Nanobody variants against a Christensenella RelE/ParE family toxin

A leucine on the face of a helix, with charged and polar side chains close around it, marks the centre of this binding site. It belongs to the target, a type II toxin-antitoxin system RelE/ParE family toxin from Christensenella, and the binder is a nanobody (VHH) of 115 residues. Nothing here is measured in a lab: the structures are predicted, and each effect is judged by how the computed interface scores.

Target sequence: MGYKVRLTESARKDLRGIGDYIYFDLKEPETSRDIVQGILDSAEALRETPARHEFIDNKVLAKMGVRKQYYKNYVVFYRIIETALEVQIFAILHMRVDAKAVLIKRLK

Starting nanobody: QVQLQESGGGLVQAGGSLRLSCAVSGIIYSRYHSYWYRQAPGKQRELVAIIYILGLTLYADSAKGRFTISRDNTKNTVYLQMDNLKPEDTAVYYCNAKVGGVSYWGQGTQVTVSS

Co-folded model of the target and the binder:
Amino acid sequence: MGYKVRLTESARKDLRGIGDYIYFDLKEPETSRDIVQGILDSAEALRETPARHEFIDNKVLAKMGVRKQYYKNYVVFYRIIETALEVQIFAILHMRVDAKAVLIKRLK
Amino acid sequence: QVQLQESGGGLVQAGGSLRLSCAVSGIIYSRYHSYWYRQAPGKQRELVAIIYILGLTLYADSAKGRFTISRDNTKNTVYLQMDNLKPEDTAVYYCNAKVGGVSYWGQGTQVTVSS
Repeated sequence: MGYKVRLTESARKDLRGIGDYIYFDLKEPETSRDIVQGILDSAEALRETPARHEFIDNKVLAKMGVRKQYYKNYVVFYRIIETALEVQIFAILHMRVDAKAVLIKRLK
Repeated sequence: QVQLQESGGGLVQAGGSLRLSCAVSGIIYSRYHSYWYRQAPGKQRELVAIIYILGLTLYADSAKGRFTISRDNTKNTVYLQMDNLKPEDTAVYYCNAKVGGVSYWGQGTQVTVSS
């Protein structure tokens, strides 16, 4: 029995924005669906071994338990809520985005 | 074996509502993304709505604000609630499930919207 995986509302908005940008701005609906599916499949897989992935490089955020997992050019940021057996995904950002400020704001 | 069965189609007046159902069998657990497509005579099949795993949804522009995709995991059934129907929504509606990179299709259900 593994963890349950949840996306916060902010993470849902992140992923919807990524999907919409590729679909409508880049006009690549198939790529949009493939990227969104891949990110979500990668996120769901965290339910089995969530602690095997690296902590974020930032020292403060790592002490707060922030971990990351890549899917192509995107990064899924999450924490493990042990008391609830939950993997909480709270940000999904393109690897070129300066994530630090975004992550700090969402944690406080 | 994986099987998808659509139901709930029919004839309805413009402005009316229908709820389509897609019963999914042959999959023990629902690690699958679900889609509704439609195809009108003489046109290409087009995406209507998606419900991904973990509950994220996406709608085609033609469906936004009028259609709602949902899933009942206890019945292993995907729904499409269609409100404020228009004659241009007339089509055969197909459900699709994607499991392990493989797509499975239902037989389709006819929706006809009269003016």

Residues are numbered sequentially along each chain, with no antibody numbering scheme. The central leucine is the target's L40, and in the starting design the binder's CDR2 gathers around it with Y52, I53, L54 and L56. Nearby, binder I50 rests against target R33. From CDR1, H33 forms a hydrogen bond with target D41, and Y35 forms one with target Q37.

The first variant makes the substitution L58->T in CDR2 and scores above the starting design. Neither the leucine nor the threonine holds a steady contact with the target. The difference appears next door, where binder T57 gains a backbone hydrogen bond to target R16. A smaller, beta-branched residue at 58 may let this stretch of backbone settle closer to the arginine. T58 is carried forward.

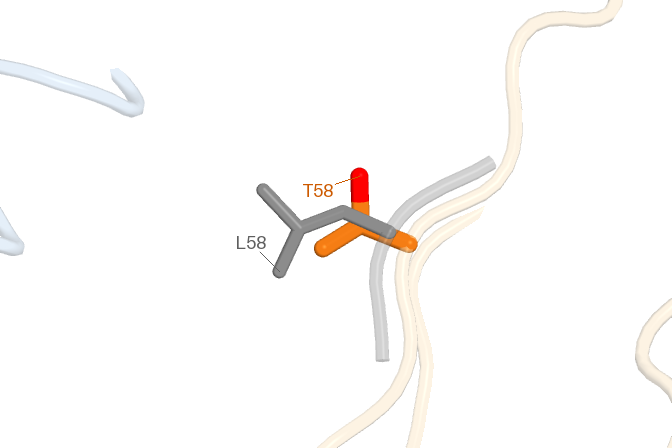
L58->T, with the old side chain in gray and the new one in orange; target residues, blue in the close-ups, are too distant to be drawn here. These views use one predicted model apiece and draw its polar contacts as dashes; the description keeps to bonds found in a majority of the models.

With L56->E, also in CDR2, the design scores far below the best design so far. The leucine lies against target L15, R16 and L40, whereas the glutamate variant cannot be placed on the target with confidence. An acid might seem a good partner for R16, but the position also faces two leucines, and burying a charge against them probably costs more than the arginine can repay.

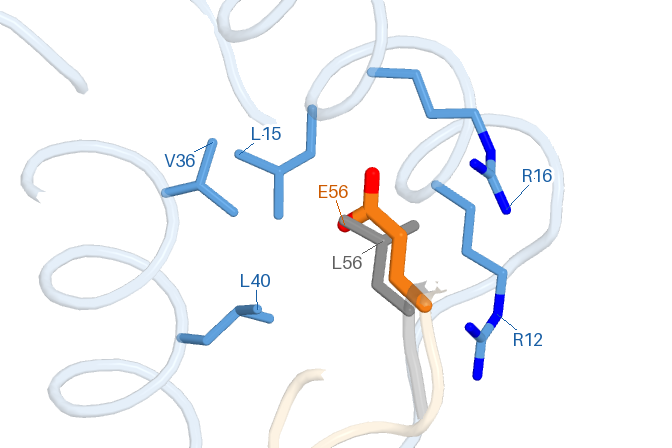
L56->E, laid onto the earlier design's pose, with target R12, L15, R16, V36 and L40.

The CDR2 substitution I50->K scores far below the best design so far. The isoleucine sits against target R33, and with lysine the prediction finds no reliable arrangement of the two chains. An arginine offers a hydrocarbon stem that a nonpolar side chain can lean on. Lysine brings a second positive charge to that spot, so repulsion is a likely cause.

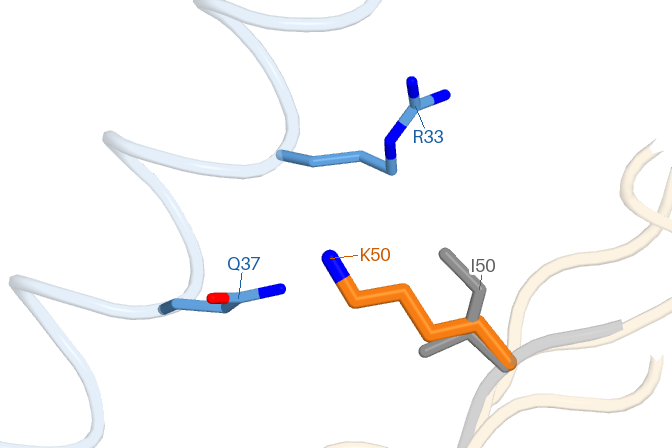
I50->K, laid onto the earlier design's pose, beside target R33 and Q37.

The next variant pairs L56->F with T57->I in CDR2, and it scores above the best design so far. F56 keeps the leucine's contacts with target L15, R16 and L40 and also reaches R12 and V36. I57 retains the hydrogen bond to target R16, which runs through the backbone and so does not need the threonine side chain. The larger ring plausibly fills the nonpolar space between the target's helices more completely, although the two substitutions arrive together and neither can take sole credit. Both are kept, alongside T58.

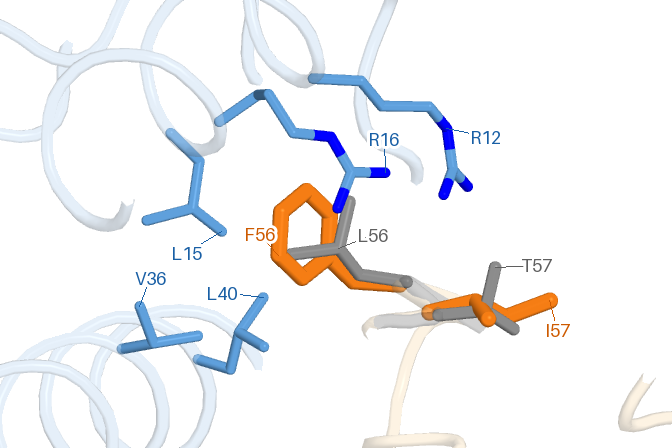
L56->F and T57->I, with target R12, L15, R16, V36 and L40.

In CDR1, Y32->S scores about level with the best design so far. Neither residue has a lasting contact with the target, which fits the indifference to trading a large ring for a small polar group. A place in a CDR does not by itself put a side chain in the interface. Y32 stays.

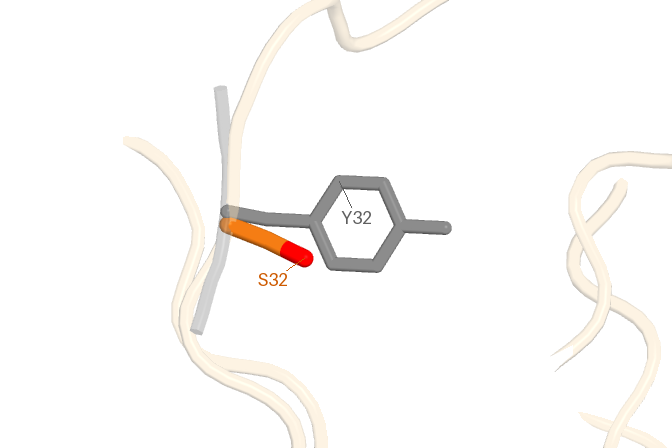
Y32->S, with no target residue near enough to be drawn.

Combining I53->P, L54->A and F56->L in CDR2 gives a variant that scores far below the best design so far. Beforehand, I53 touches target L40, D41 and E44. L54 lies among target V5, L7, L40, A43 and E44 and makes a backbone hydrogen bond to R12, while F56 spans target R12, L15, R16, V36 and L40. The variant has no dependable predicted placement. Alanine and leucine remove nonpolar bulk, and proline may distort the loop, but their separate shares in the loss are unknown.

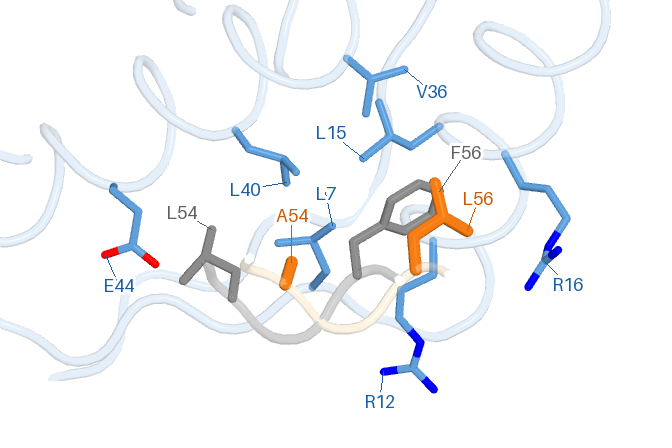
F56->L and L54->A, with target L7, R12, L15, R16, V36, L40 and E44.

On its own, Y52->V scores far below the best design so far. This CDR2 tyrosine lies along the target helix over V36, Q37 and L40, and with valine the modelled complex becomes uncertain. Valine is nonpolar but short, and it probably cannot cover the surface that the ring does.

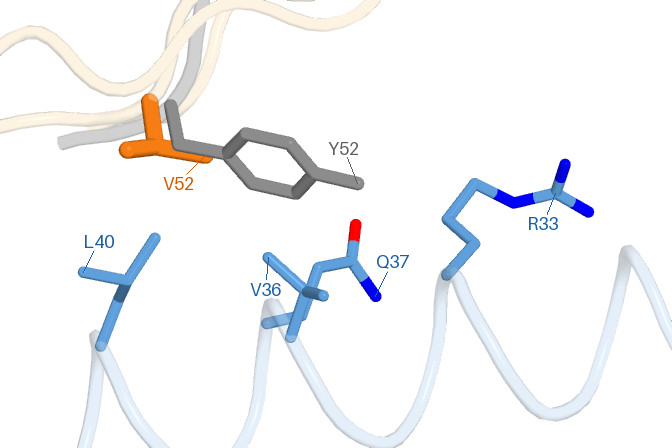
Y52->V, laid onto the earlier design's pose, with target R33, V36, Q37 and L40.

A variant carrying Y52->D and L54->W in CDR2, with K98->G in CDR3, also scores far below the best design so far. Y52 and L54 both press against target L40 and its surroundings, whereas K98 only grazes target Q37. No trustworthy structure of the new interface emerges. Aspartate would put a charge by target V36 and L40, and tryptophan may be too large for the space by target V5 and L7. Either could account for the drop, and an effect of the glycine on CDR3 cannot be excluded.

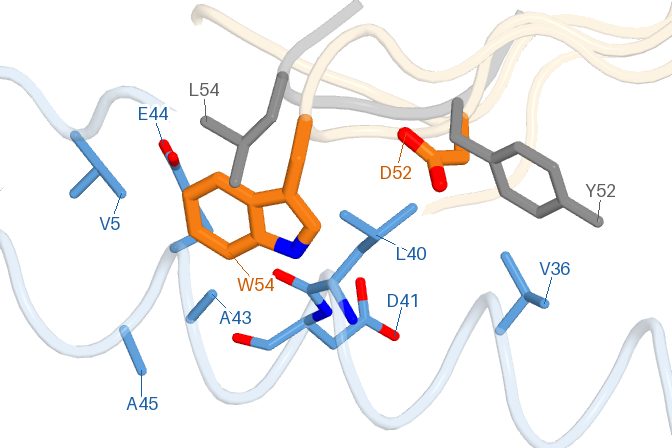
L54->W and Y52->D, laid onto the earlier design's pose, with target V5, V36, L40, D41, A43, E44 and A45.

Together, I28->D in CDR1 and G100->N and V102->G in CDR3 score above the best design so far. None of these positions contacts the target steadily, before or after. Elsewhere, binder R31 no longer sits close to target R47, which removes a pairing of like charges. The new aspartate might draw R31 away, or the loops might shift, but the contacts do not show which substitution is responsible. All three are carried forward.

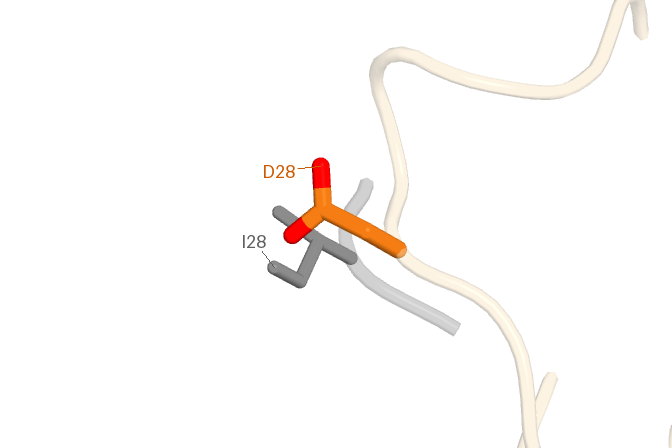
I28->D, with no target residue close enough to appear.

Back in CDR2, Y52->L scores far below the best design so far. The leucine still touches target Q37 and L40, but it loses the tyrosine's contact with V36. Taken with the valine result, this suggests that being hydrophobic is not enough at position 52, and that the reach and flat shape of the ring matter.

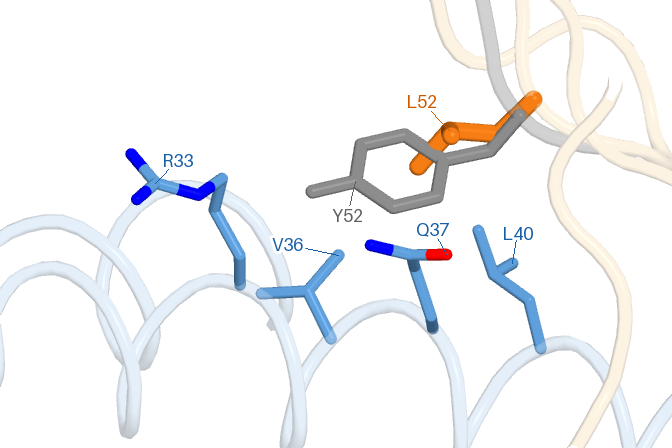
Y52->L, with target R33, V36, Q37 and L40.

The variant with H33->L in CDR1 scores far below the best design so far. The binder's histidine rests on target Q37 and forms a hydrogen bond with D41, and without it the prediction cannot settle on a binding position. Leucine is of roughly similar size but has no polar group to offer the aspartate. This part of the site appears to need a hydrogen-bonding partner.

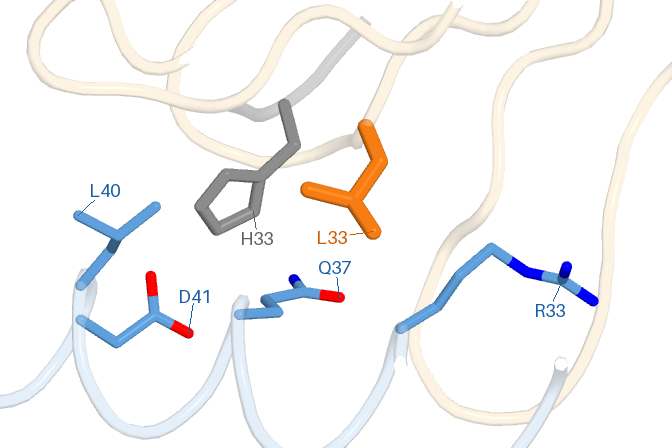
Binder H33->L, with target R33, Q37, L40 and D41.

When Y52->R and F56->D are made together in CDR2, the variant scores far below the best design so far. Both original rings touch target V36 and L40, with Y52 extending to Q37 and F56 to L15 and R16. The new complex is too uncertain to read contacts from. The likely trouble is that charged groups replace aromatic ones over the most hydrophobic part of the site, though the pair does not reveal which does more harm.

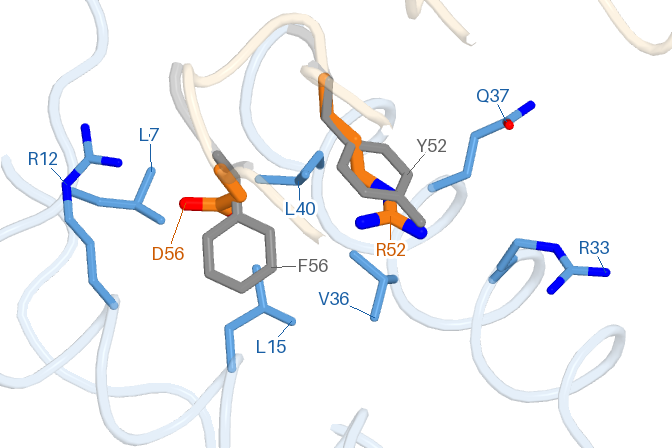
F56->D and Y52->R, laid onto the earlier design's pose, with target L7, R12, L15, R33, V36, Q37 and L40.

I53->S, a single substitution in CDR2, scores far below the best design so far. The isoleucine lies across target L40, D41 and E44. Serine gives up that packing and forms a hydrogen bond with E44 instead. Although two of the neighbours are acids, the position seems to work by covering L40 and the carbon atoms of those side chains, and a hydrogen bond that water could equally supply is probably poor compensation.

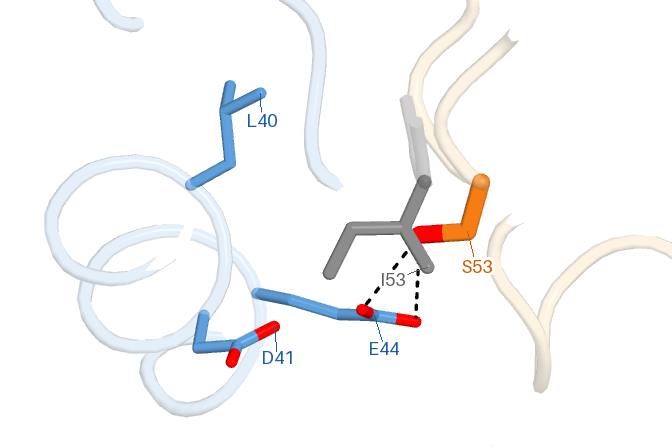
I53->S, with target L40, D41 and E44.

Pairing S30->I in CDR1 with I53->L in CDR2 yields a variant that scores far below the best design so far. S30 only brushes target E44 and R47, while I53 is seated on L40, D41 and E44. After the change, the binder has no convincing position on the target. Leucine branches differently from isoleucine and may fit less well, or the bulkier residue at 30 may crowd the charged edge of the site. This variant cannot separate the two.

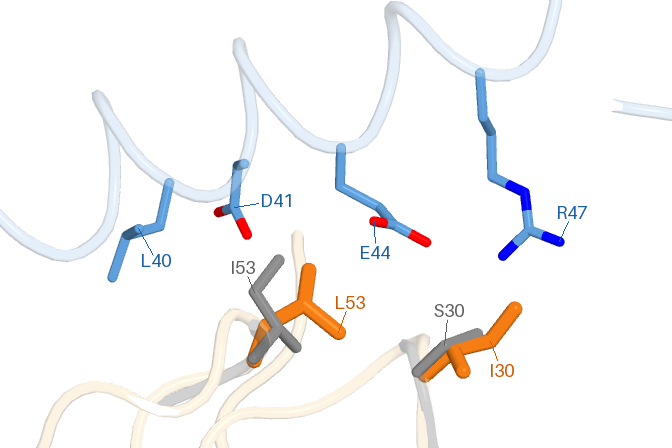
S30->I and I53->L, laid onto the earlier design's pose, with target L40, D41, E44 and R47.

The CDR1 substitution Y35->G scores below the best design so far. The tyrosine's hydrogen bond to target Q37 disappears, and glycine makes no steady contact in its place. The binder's framework residue L47 also loses its contact with target R33, while binder K98 gains a salt bridge with target D34. That charge pair apparently does not make up for the losses, though the drop is milder than those from substitutions at binder positions 33, 52 and 53.

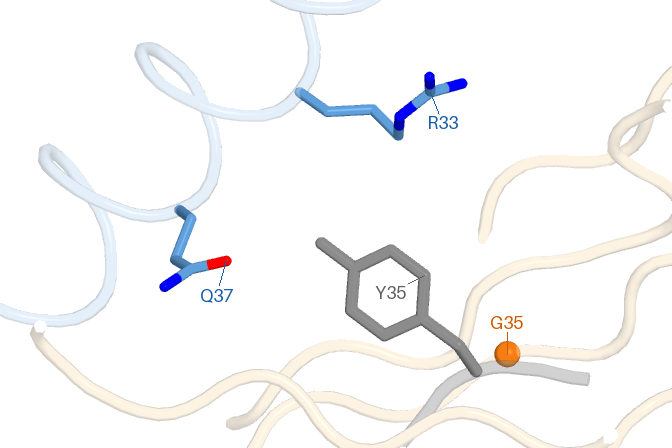
Y35->G, with target R33 and Q37.

With S30->T in CDR1 and Y52->R and F56->L in CDR2, the design scores far below the best design so far. T30 now rests against target E44. R52 keeps the tyrosine's contacts with target V36, Q37 and L40 and adds a hydrogen bond to Q37, while L56 holds target L15 and L40 but loses R16 and V36. Elsewhere, binder H33 gains packing against target L40, and binder Y35 against target Q37, but binder L47 and I50 both come away from target R33. The smaller residue at 56, a charge beside L40 and the release of R33 may all contribute. Touching the same target residues need not mean that an arginine does the job of a tyrosine.

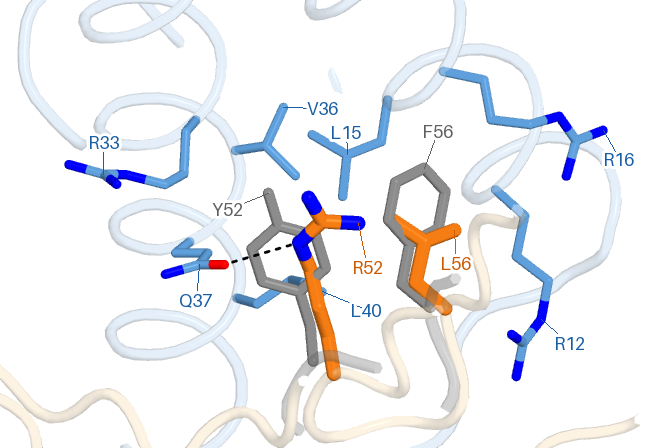
F56->L and Y52->R, with target R12, L15, R16, R33, V36, Q37 and L40.

F56->Q in CDR2 scores far below the best design so far. The phenylalanine contacts target L15, R16, V36 and L40. Glutamine keeps only L15 of these and forms a hydrogen bond with the backbone of target R12, and binder I57 loses its backbone hydrogen bond to target R16. As at position 53, a new polar bond seems unable to replace nonpolar packing, which agrees with the poor result for glutamate at 56.

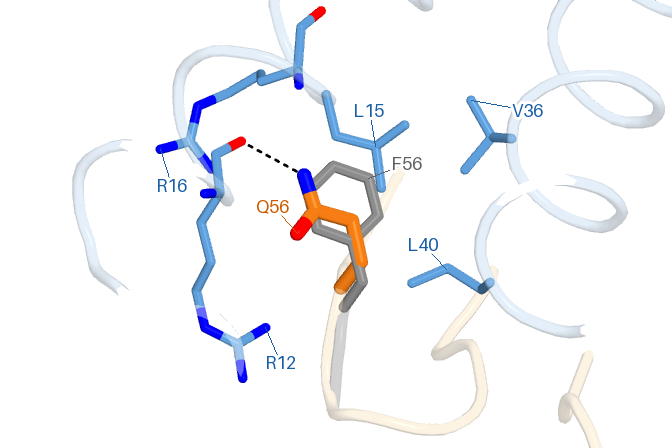
F56->Q, with target R12, L15, R16, V36 and L40.

The best design overall carries I28->D, L56->F, T57->I, L58->T, G100->N and V102->G. It scores far above the starting design and its interface is predicted with confidence, although whether it really binds is unknown.

Final nanobody: QVQLQESGGGLVQAGGSLRLSCAVSGIDYSRYHSYWYRQAPGKQRELVAIIYILGFITYADSAKGRFTISRDNTKNTVYLQMDNLKPEDTAVYYCNAKVNGGSYWGQGTQVTVSS

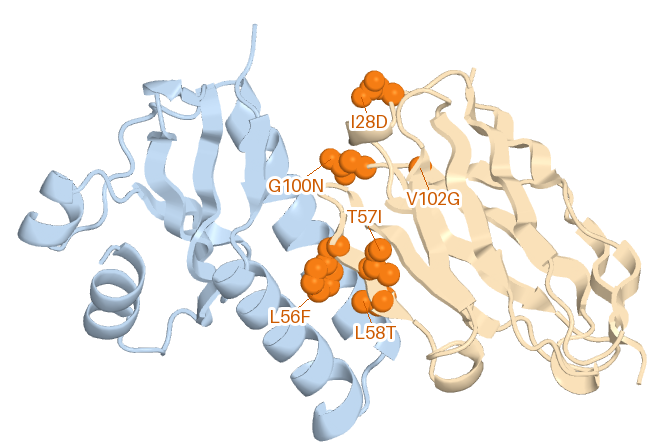
The whole final complex, with the target in pale blue, the binder in pale orange and the side chains that differ from the start as orange spheres.

Against this target, the predictions favor a CDR2 that covers L40 and its neighbours with well-fitted hydrophobic side chains. That means tyrosine at 52 over target V36 and Q37, isoleucine at 53 beside D41 and E44, and phenylalanine at 56 between L15 and V36, the last favored in company with I57. Leucine at 54 extends the cover toward target V5 and L7, though it is never varied alone. Backbone hydrogen bonds from binder positions 54 and 57 engage target R12 and R16.

Around that core, the predictions favor hydrogen-bonding side chains in CDR1, with H33 for target D41 and Y35 for target Q37, and the nonpolar binder residues L47 and I50 against target R33. Positions without direct contact offer room for adjustment, since changes there accompany a new backbone hydrogen bond and the separation of binder R31 from target R47. The predictions disfavor a positive charge at binder position 50, charged or polar replacements at 52, 53 and 56, smaller aliphatic side chains in place of Y52, and removal of the hydrogen-bonding groups at 33 and 35.